Mutating a helical minibinder against a bacterial thiamine-binding protein domain

Our target is a bacterial protein annotated as containing a thiamine-binding protein domain. The site we are looking at spreads across several strands, the loops beside them and one face of a helix.

Here is the target sequence: MKVIVDLCVVPIDVGVSVSKYVAECQKVLQDAGLEHQLHAYGTNIEGEWDDVFAAIKRCHERVHALGAPRITTTIKVGTRTDREQSMQDKIDSVTESRP

And here is our starting design, a 66-residue minibinder: MSEEEIAAREAELQRLNKEYGREMRAYLELMDNDPGSPEFDEADERFQAAARAIHSVMVSLYLLKQ

Co-folded model of the target and the binder:
């Protein structure tokens, strides 16, 4: 099942040297081969449900390994079954532009 | 140039971490004592907003250090 997620991972009690936590989560998503886009309040992610949620768990593991004792995470999840879509594949746009 | 922007954001992050700690404590107190109340719903919203504010500063620090 394809899923679109907005993921906000916030390490707690970690001081101010926090760019490493963002970098590690972005690396996890990149290494998982997931389409993703960082924004101010989280990361938009698209992929198979099991792949996306496995990557989210790995983000937690990596952030804890970096020394964060606590993490709070917000996940917004969207699914749809009436058509396929991809953030990078504009197949519907190409199809619509062909008369 | 970047160093001044980084220092400003790190100072802001320290303020936001303190606010987050207060909002988290309020949220957890109400979860233990009154989780069905409007006061709990408001604390949940403030707690989530505090987390988003921290994330925004985290992202800006990440982008500045690229």
């Amino acid at each position: 099942m394809k899923v679109i997620v907005d993921l906000c991972v916030v390490p707690i009690d970690v001081g101010v040297s926090v760019s490493k936590y963002v970098a590690e989560c972005q690396k996890v998503l990149q290494d998982a081969g997931l389409e993703h886009q960082l924004h101010a309040y989280g990361t938009n992610i698209e992929g198979e449900w099991d792949d996306v949620f496995a990557a989210i768990k790995r983000c937690h593991e990596r952030v804890h390994a970096l020394g964060a004792p606590r993490i709070t995470t917000t996940i917004k999840v969207g699914t749809r079954t009436d058509r396929e879509q991809s953030m990078q594949d504009k197949i519907d746009s190409v199809t619509e532009s062909r008369p | 140039m970047s160093e001044e922007e980084i220092a400003a954001r790190e100072a802001e992050l320290q303020r936001l971490n303190k606010e987050y700690g207060r909002e988290m404590r309020a949220y957890l107190e109400l979860m233990d004592n009154d989780p069905g109340s409007p006061e709990f719903d408001e604390a949940d919203e403030r707690f989530q907003a505090a987390a988003r504010a921290i994330h925004s500063v985290m992202v800006s620090l990440y982008l500045l250090k690229q």

Every structure and every effect on binding that follows comes from computation, not from experiment.

The binder meets the site with two helices. On the first, E10, L13 and Q14 gather around target V16, Y20 lies against target I12 and T72, and M24 reaches target R70. On the second, binder I54 touches target V10, while H55 sits among target C8, V10, Y41 and G42. Further along, binder M58, V59 and Y62 cover a largely hydrophobic patch that includes target V18, V22 and L38. Each candidate is made from the best design so far, which we call the baseline, and is compared with it.

1. We begin with E10D, I54V and H55R, which together are predicted to be unfavorable for binding. In the baseline, E10 touches target V16, I54 touches target V10, and H55 hydrogen-bonds to the backbone of target A40 and G42. The candidate cannot be placed reliably, so we have no new contacts to compare. A long, charged arginine may fit badly where the histidine sits, but we cannot blame one mutation out of three. We keep the starting design.

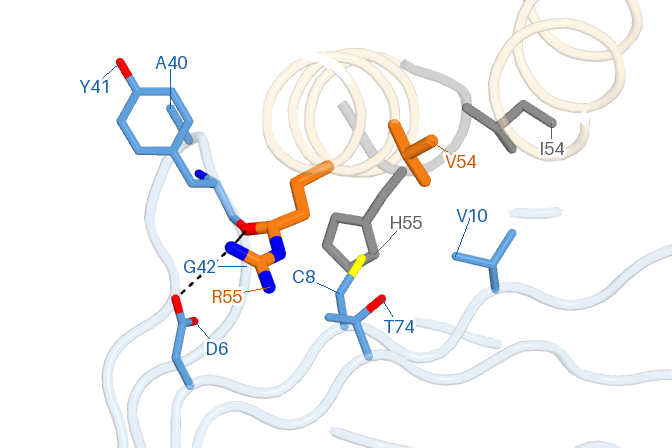
Binder mutations H55R and I54V near target C8, V10, A40, Y41 and G42, with old side chains in gray, new ones in orange and target residues in blue. In every panel, a dashed line is a polar contact in that particular model; a bond that most other predictions lack is treated as absent in the text.

2. Carrying V59R, the design is expected to be a weaker binder than the baseline. This second-helix valine rests against target L38 and A40, and with arginine there is no dependable model of the complex. The likely difficulty is that a small nonpolar contact offers little room for a large side chain and nothing to offset its charge. Valine stays.

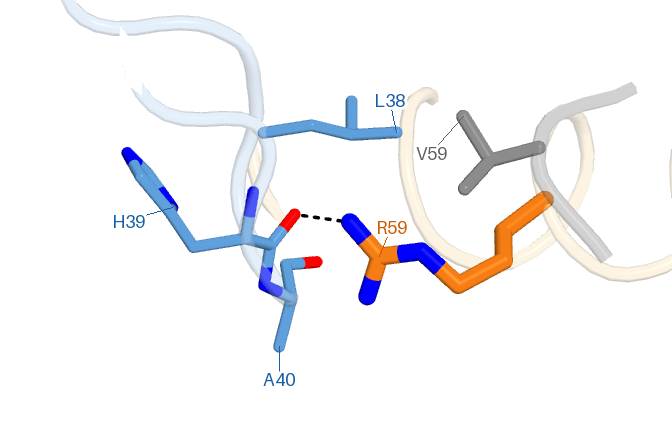
Binder mutation V59R beside target L38, H39 and A40.

3. With E10M, the binder is predicted to hold the target less tightly. The glutamate, on the first helix, leans on V16 in a target loop. You might think methionine would suit a valine neighbor, yet this candidate has no trustworthy placement, and the contacts do not tell us why. We keep E10.

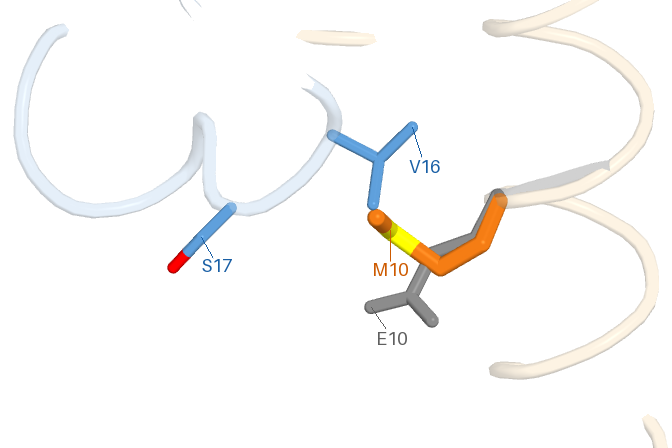
Binder mutation E10M, overlaid on the earlier design's pose, with target V16 and S17.

4. The Q14R candidate shows essentially unchanged binding in the predictions. Glutamine and arginine both lie against target V16 from the first helix. Presumably either can make that contact with its carbon stem, leaving the polar tip to the solvent. The baseline stands.

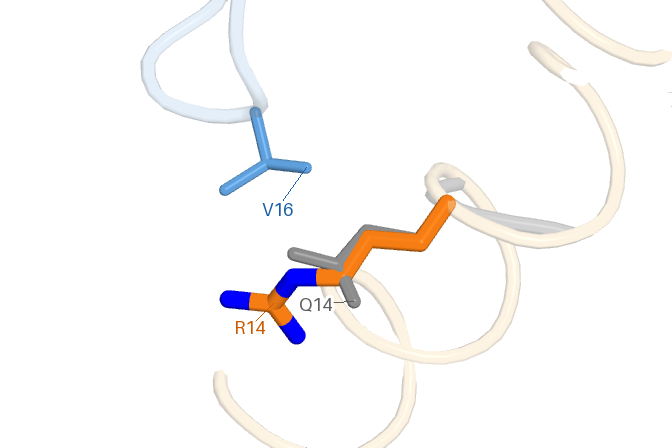
Binder mutation Q14R next to target V16.

5. What M24D does to computed binding, relative to the baseline, is next to nothing. The first-helix methionine rests against target R70, and aspartate replaces that contact with a salt bridge. An ion pair has to pay for displacing water, so its gain may simply balance the lost packing. We do not carry it forward.

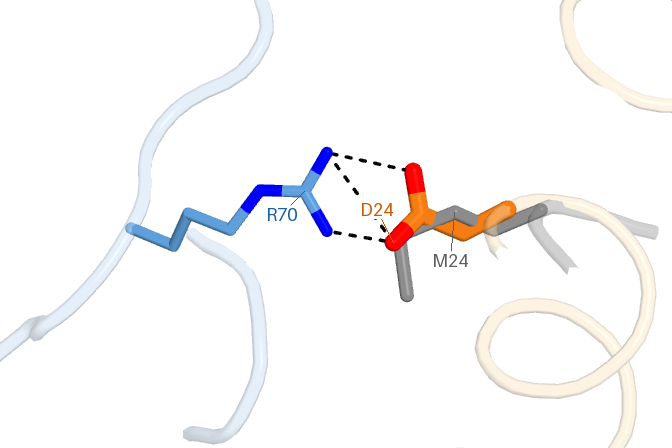
Binder mutation M24D with target R70.

6. Now L28D: a predicted improvement. We are one turn further along the first helix, where leucine has no lasting contact with the target. Aspartate forms a salt bridge with target R70, and binder M24 also picks up target I12. The benefit may come from engaging R70 without giving up an existing contact, from the extra packing nearby, or from both. This becomes the baseline.

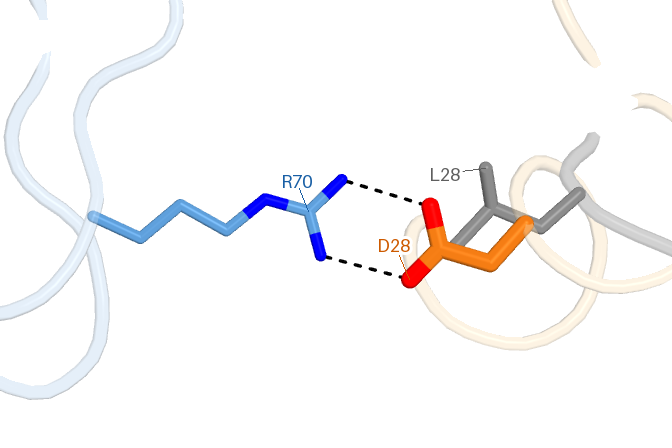
Binder mutation L28D with target R70.

7. Y20E is computed to be unfavorable for binding. In the current baseline, this first-helix tyrosine lies over target V10 and I12 and hydrogen-bonds to target T72. Glutamate keeps only the I12 contact. A reasonable inference is that a charged group makes a poor neighbor for these two hydrophobic side chains. We set the mutation aside.

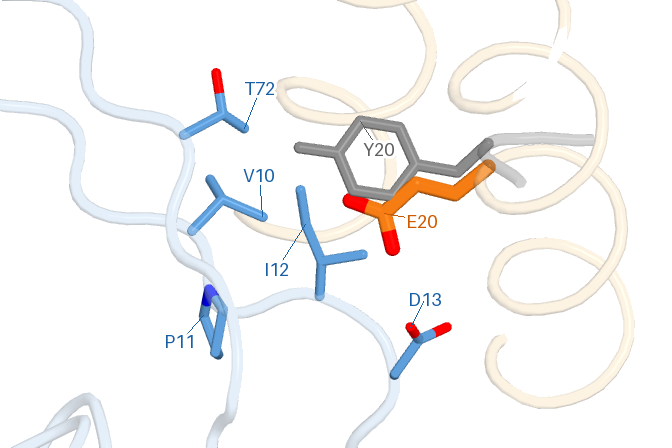
Binder mutation Y20E among target V10, P11, I12, D13 and T72.

8. Carrying E10A, Y62W and K65S, the design is predicted to be a far weaker binder than the baseline. Beforehand, E10 touches target V16, Y62 nestles among target S19, V22, A23 and L38, and K65 only grazes target S19. Afterward, no reliable arrangement emerges. Tryptophan could be too bulky for the tyrosine's place against the target helix, though the other two mutations may share the responsibility. None is kept.

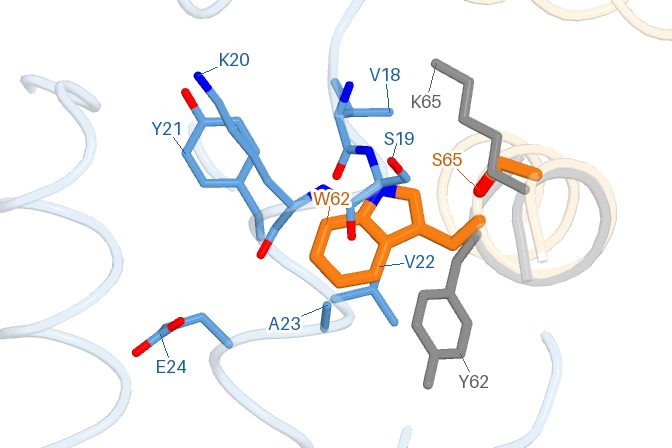
Binder mutations Y62W and K65S, overlaid on the earlier design's pose, along target residues V18 through E24.

9. With G21K, the modelled binder appears to bind the target more tightly. Glycine at this first-helix position makes no consistent contact. Lysine reaches D13 in a target loop, lying against it and forming a salt bridge. That added charge pair is a plausible cause, and replacing glycine may also steady the helix. G21K joins L28D in the baseline.

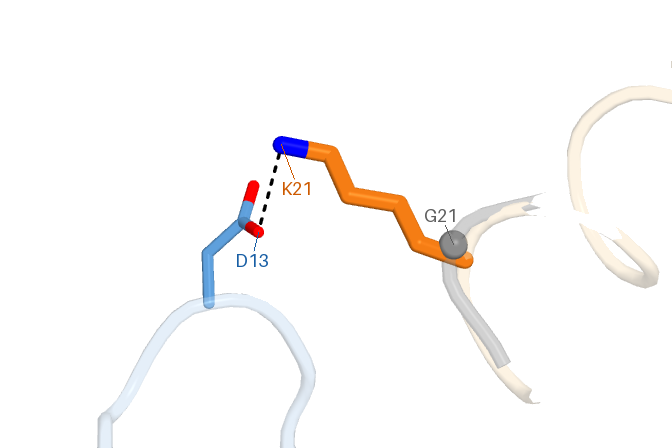
Binder mutation G21K with target D13.

10. The H55Y candidate shows poorer predicted binding. On the second helix, histidine fits against target C8, V10, Y41 and G42 and hydrogen-bonds to the backbone of target A40. Tyrosine keeps those packing partners and adds target V9, but the hydrogen bond is gone. So touching more of the target need not help, and the histidine's size and polar fit seem to matter more. We keep H55.

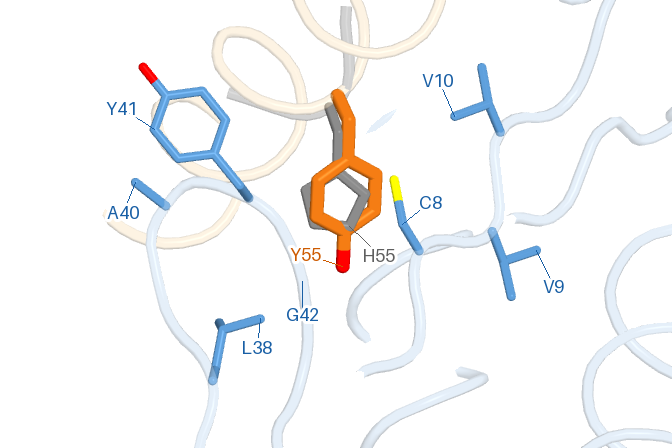
Binder mutation H55Y among target C8, V9, V10, A40, Y41 and G42.

11. What H55V does to predicted binding is reduce it sharply. Valine still touches target C8, V10 and Y41, but loses target G42 and the hydrogen bond to target A40. The losses also spread: binder R52 lets go of target Y41, and binder S56 loses its backbone hydrogen bond to target A40. Taken with the tyrosine result, this suggests that histidine helps seat this whole stretch of helix against the target loop. Again H55 stays.

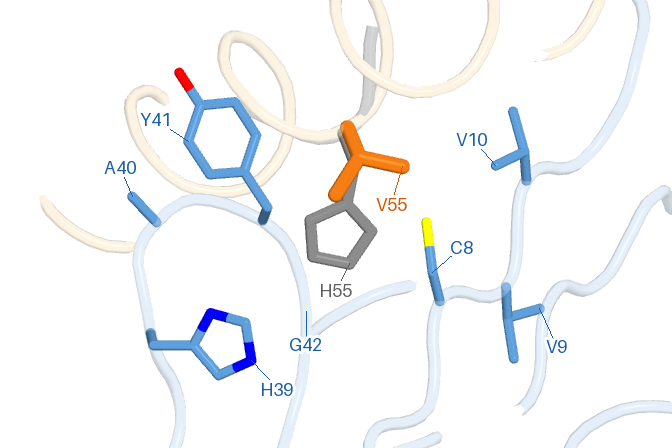
Binder mutation H55V with target C8, V10, A40, Y41 and G42.

12. Next, Y20M: a computed improvement. Tyrosine contacts target V10 and I12 and hydrogen-bonds to target T72, whereas methionine touches only I12. Binder K21 also stops packing against target D13, though their salt bridge remains. These losses do not explain a gain. Still, glutamate keeps the same lone contact and fares worse, so a flexible, nonpolar side chain may be what suits this spot. Y20M enters the baseline.

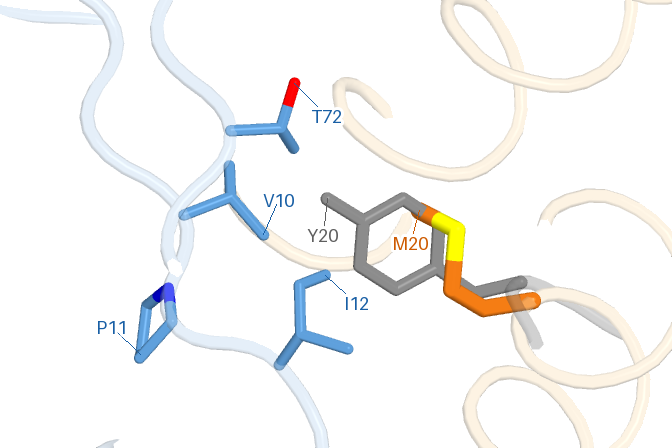
Binder mutation Y20M near target V10, P11, I12 and T72.

13. Q14E is predicted to be neutral for binding. Glutamate rests on target V16 just as glutamine does. We have now seen neutral, positive and negative side chains behave alike at this first-helix position, which suggests that the contact is indifferent to charge. We leave Q14 in place.

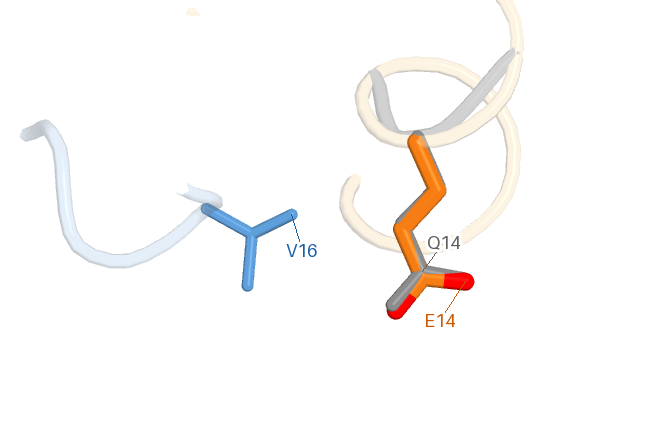
Binder mutation Q14E next to target V16.

14. Carrying S56N, the binder is expected to be much the same as the baseline. Both residues, on the second helix, touch target Y41 and hydrogen-bond to target A40. That bond runs from backbone to backbone, which is probably why a modest change of side chain leaves it undisturbed. Serine remains.

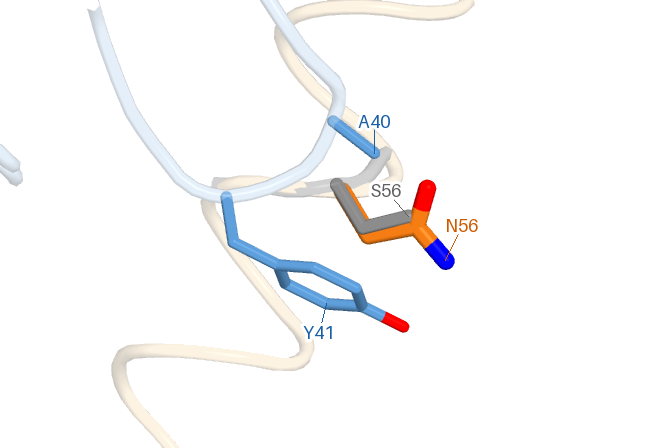
Binder mutation S56N beside target A40 and Y41.

15. With D28Y, the binder is computed to grip the target more tightly. The aspartate's salt bridge to target R70 gives way to a tyrosine that only brushes that arginine, and binder H55 loses its contact with target V10. The contacts leave this gain unexplained, although they do tell us that the salt bridge is not indispensable. We carry Y28 forward.

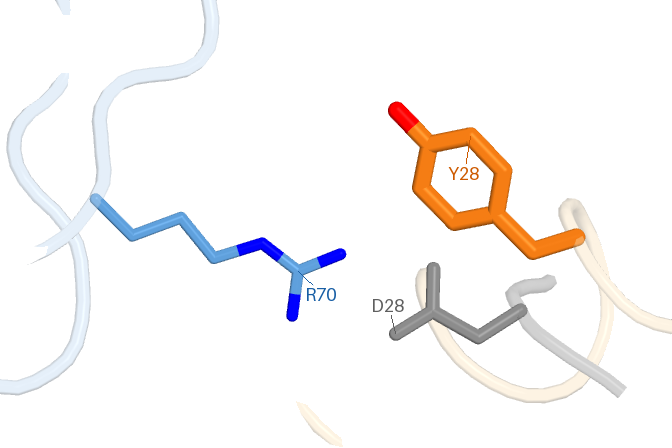
Binder mutation D28Y with target R70.

16. The A26R candidate shows about the same modelled binding. Neither alanine nor arginine makes a persistent contact with the target from this first-helix position. It probably faces away from the interface, where even a large change in size and charge can pass unnoticed. The baseline is unchanged.

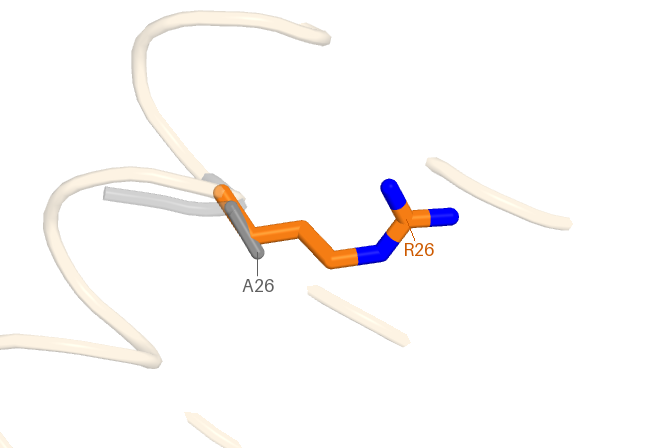
Binder mutation A26R, with no target residue near enough to be drawn.

17. What Y62I does to expected binding is lower it greatly. The tyrosine, near the end of the second helix, spans target S19, V22 and A23 on the helix and target L38 on a strand. With isoleucine, the binder cannot be positioned with any certainty. Hydrophobicity alone seems insufficient, perhaps because a short, branched side chain cannot cover what the flat ring covers. We keep Y62.

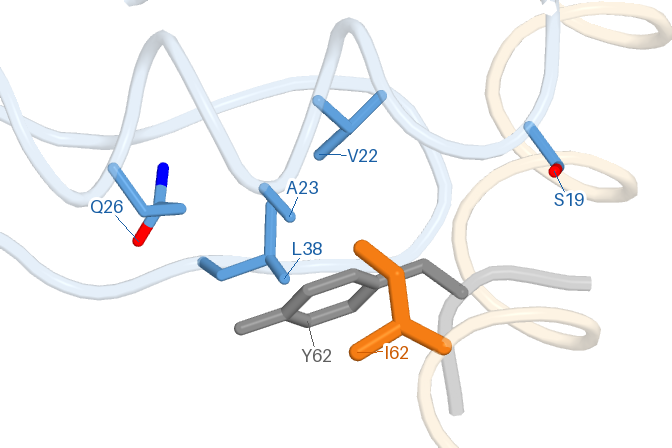
Binder mutation Y62I with target S19, V22, A23, Q26 and L38.

18. Now M1S, Y28D and I54V together: a predicted improvement. Binder residue 1 has no stable target contact in either form. D28 trades the tyrosine's glancing touch for the salt bridge with target R70, and V54 sits on target V10 as isoleucine does. Elsewhere, binder M20 and A51 gain contact with target V10, while binder Q48 exchanges its hydrogen bond to target T74 for packing. The smaller valine might let the helices settle around V10, but no mutation is isolated here, and we cannot conclude that aspartate beats tyrosine at position 28. All three are kept.

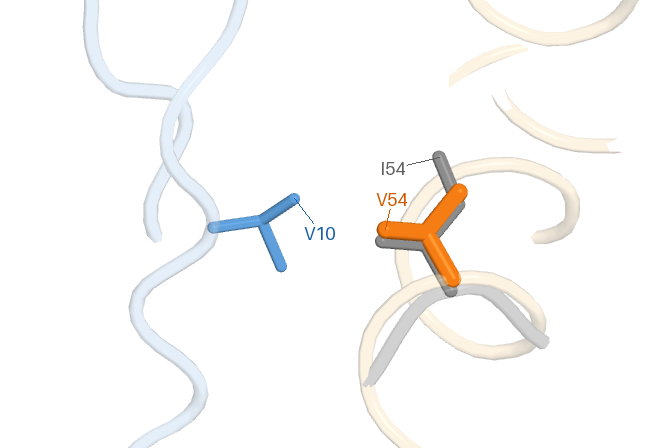
Binder mutation I54V against target V10.

That candidate is our best design overall. It differs from the start by M1S, Y20M, G21K, L28D and I54V, its interface is modelled with confidence, and its predicted binding is far better than that of the starting design.

Here is its sequence: SSEEEIAAREAELQRLNKEMKREMRAYDELMDNDPGSPEFDEADERFQAAARAVHSVMVSLYLLKQ

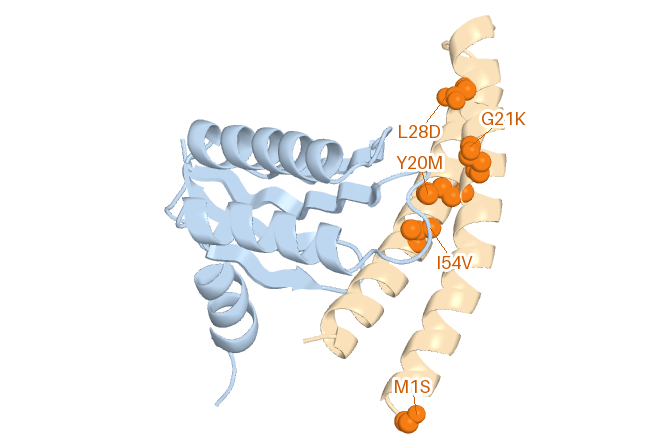
The whole final complex, with the target in pale blue, the binder in pale orange and the side chains that differ from the start as orange spheres.

So what does this target want from a binder? On the second helix, the predictions favor histidine at 55, fitted against target C8, V10, Y41 and G42 and bonded to the backbone of target A40. They favor tyrosine at 62, spanning the target helix and L38, and a small hydrophobic residue such as valine at 59. Both isoleucine and valine at binder position 54 can reach target V10.

On the first helix, the predictions favor nonpolar methionine at 20, near target V10 and I12, and lysine at 21, paired with target D13. At binder position 28, beside target R70, aspartate or tyrosine is preferred to leucine. Binder positions 14, 24, 26 and 56 accept the mutations we have seen with little computed effect.

Finally, the predictions argue against tyrosine or valine in place of binder H55, isoleucine in place of Y62, and methionine in place of E10. They also discourage bringing charge to the target's hydrophobic patches, as glutamate at 20 or arginine at 59 would. Where added charge is favored, it meets an opposite charge on the target from a position that had no contact to lose.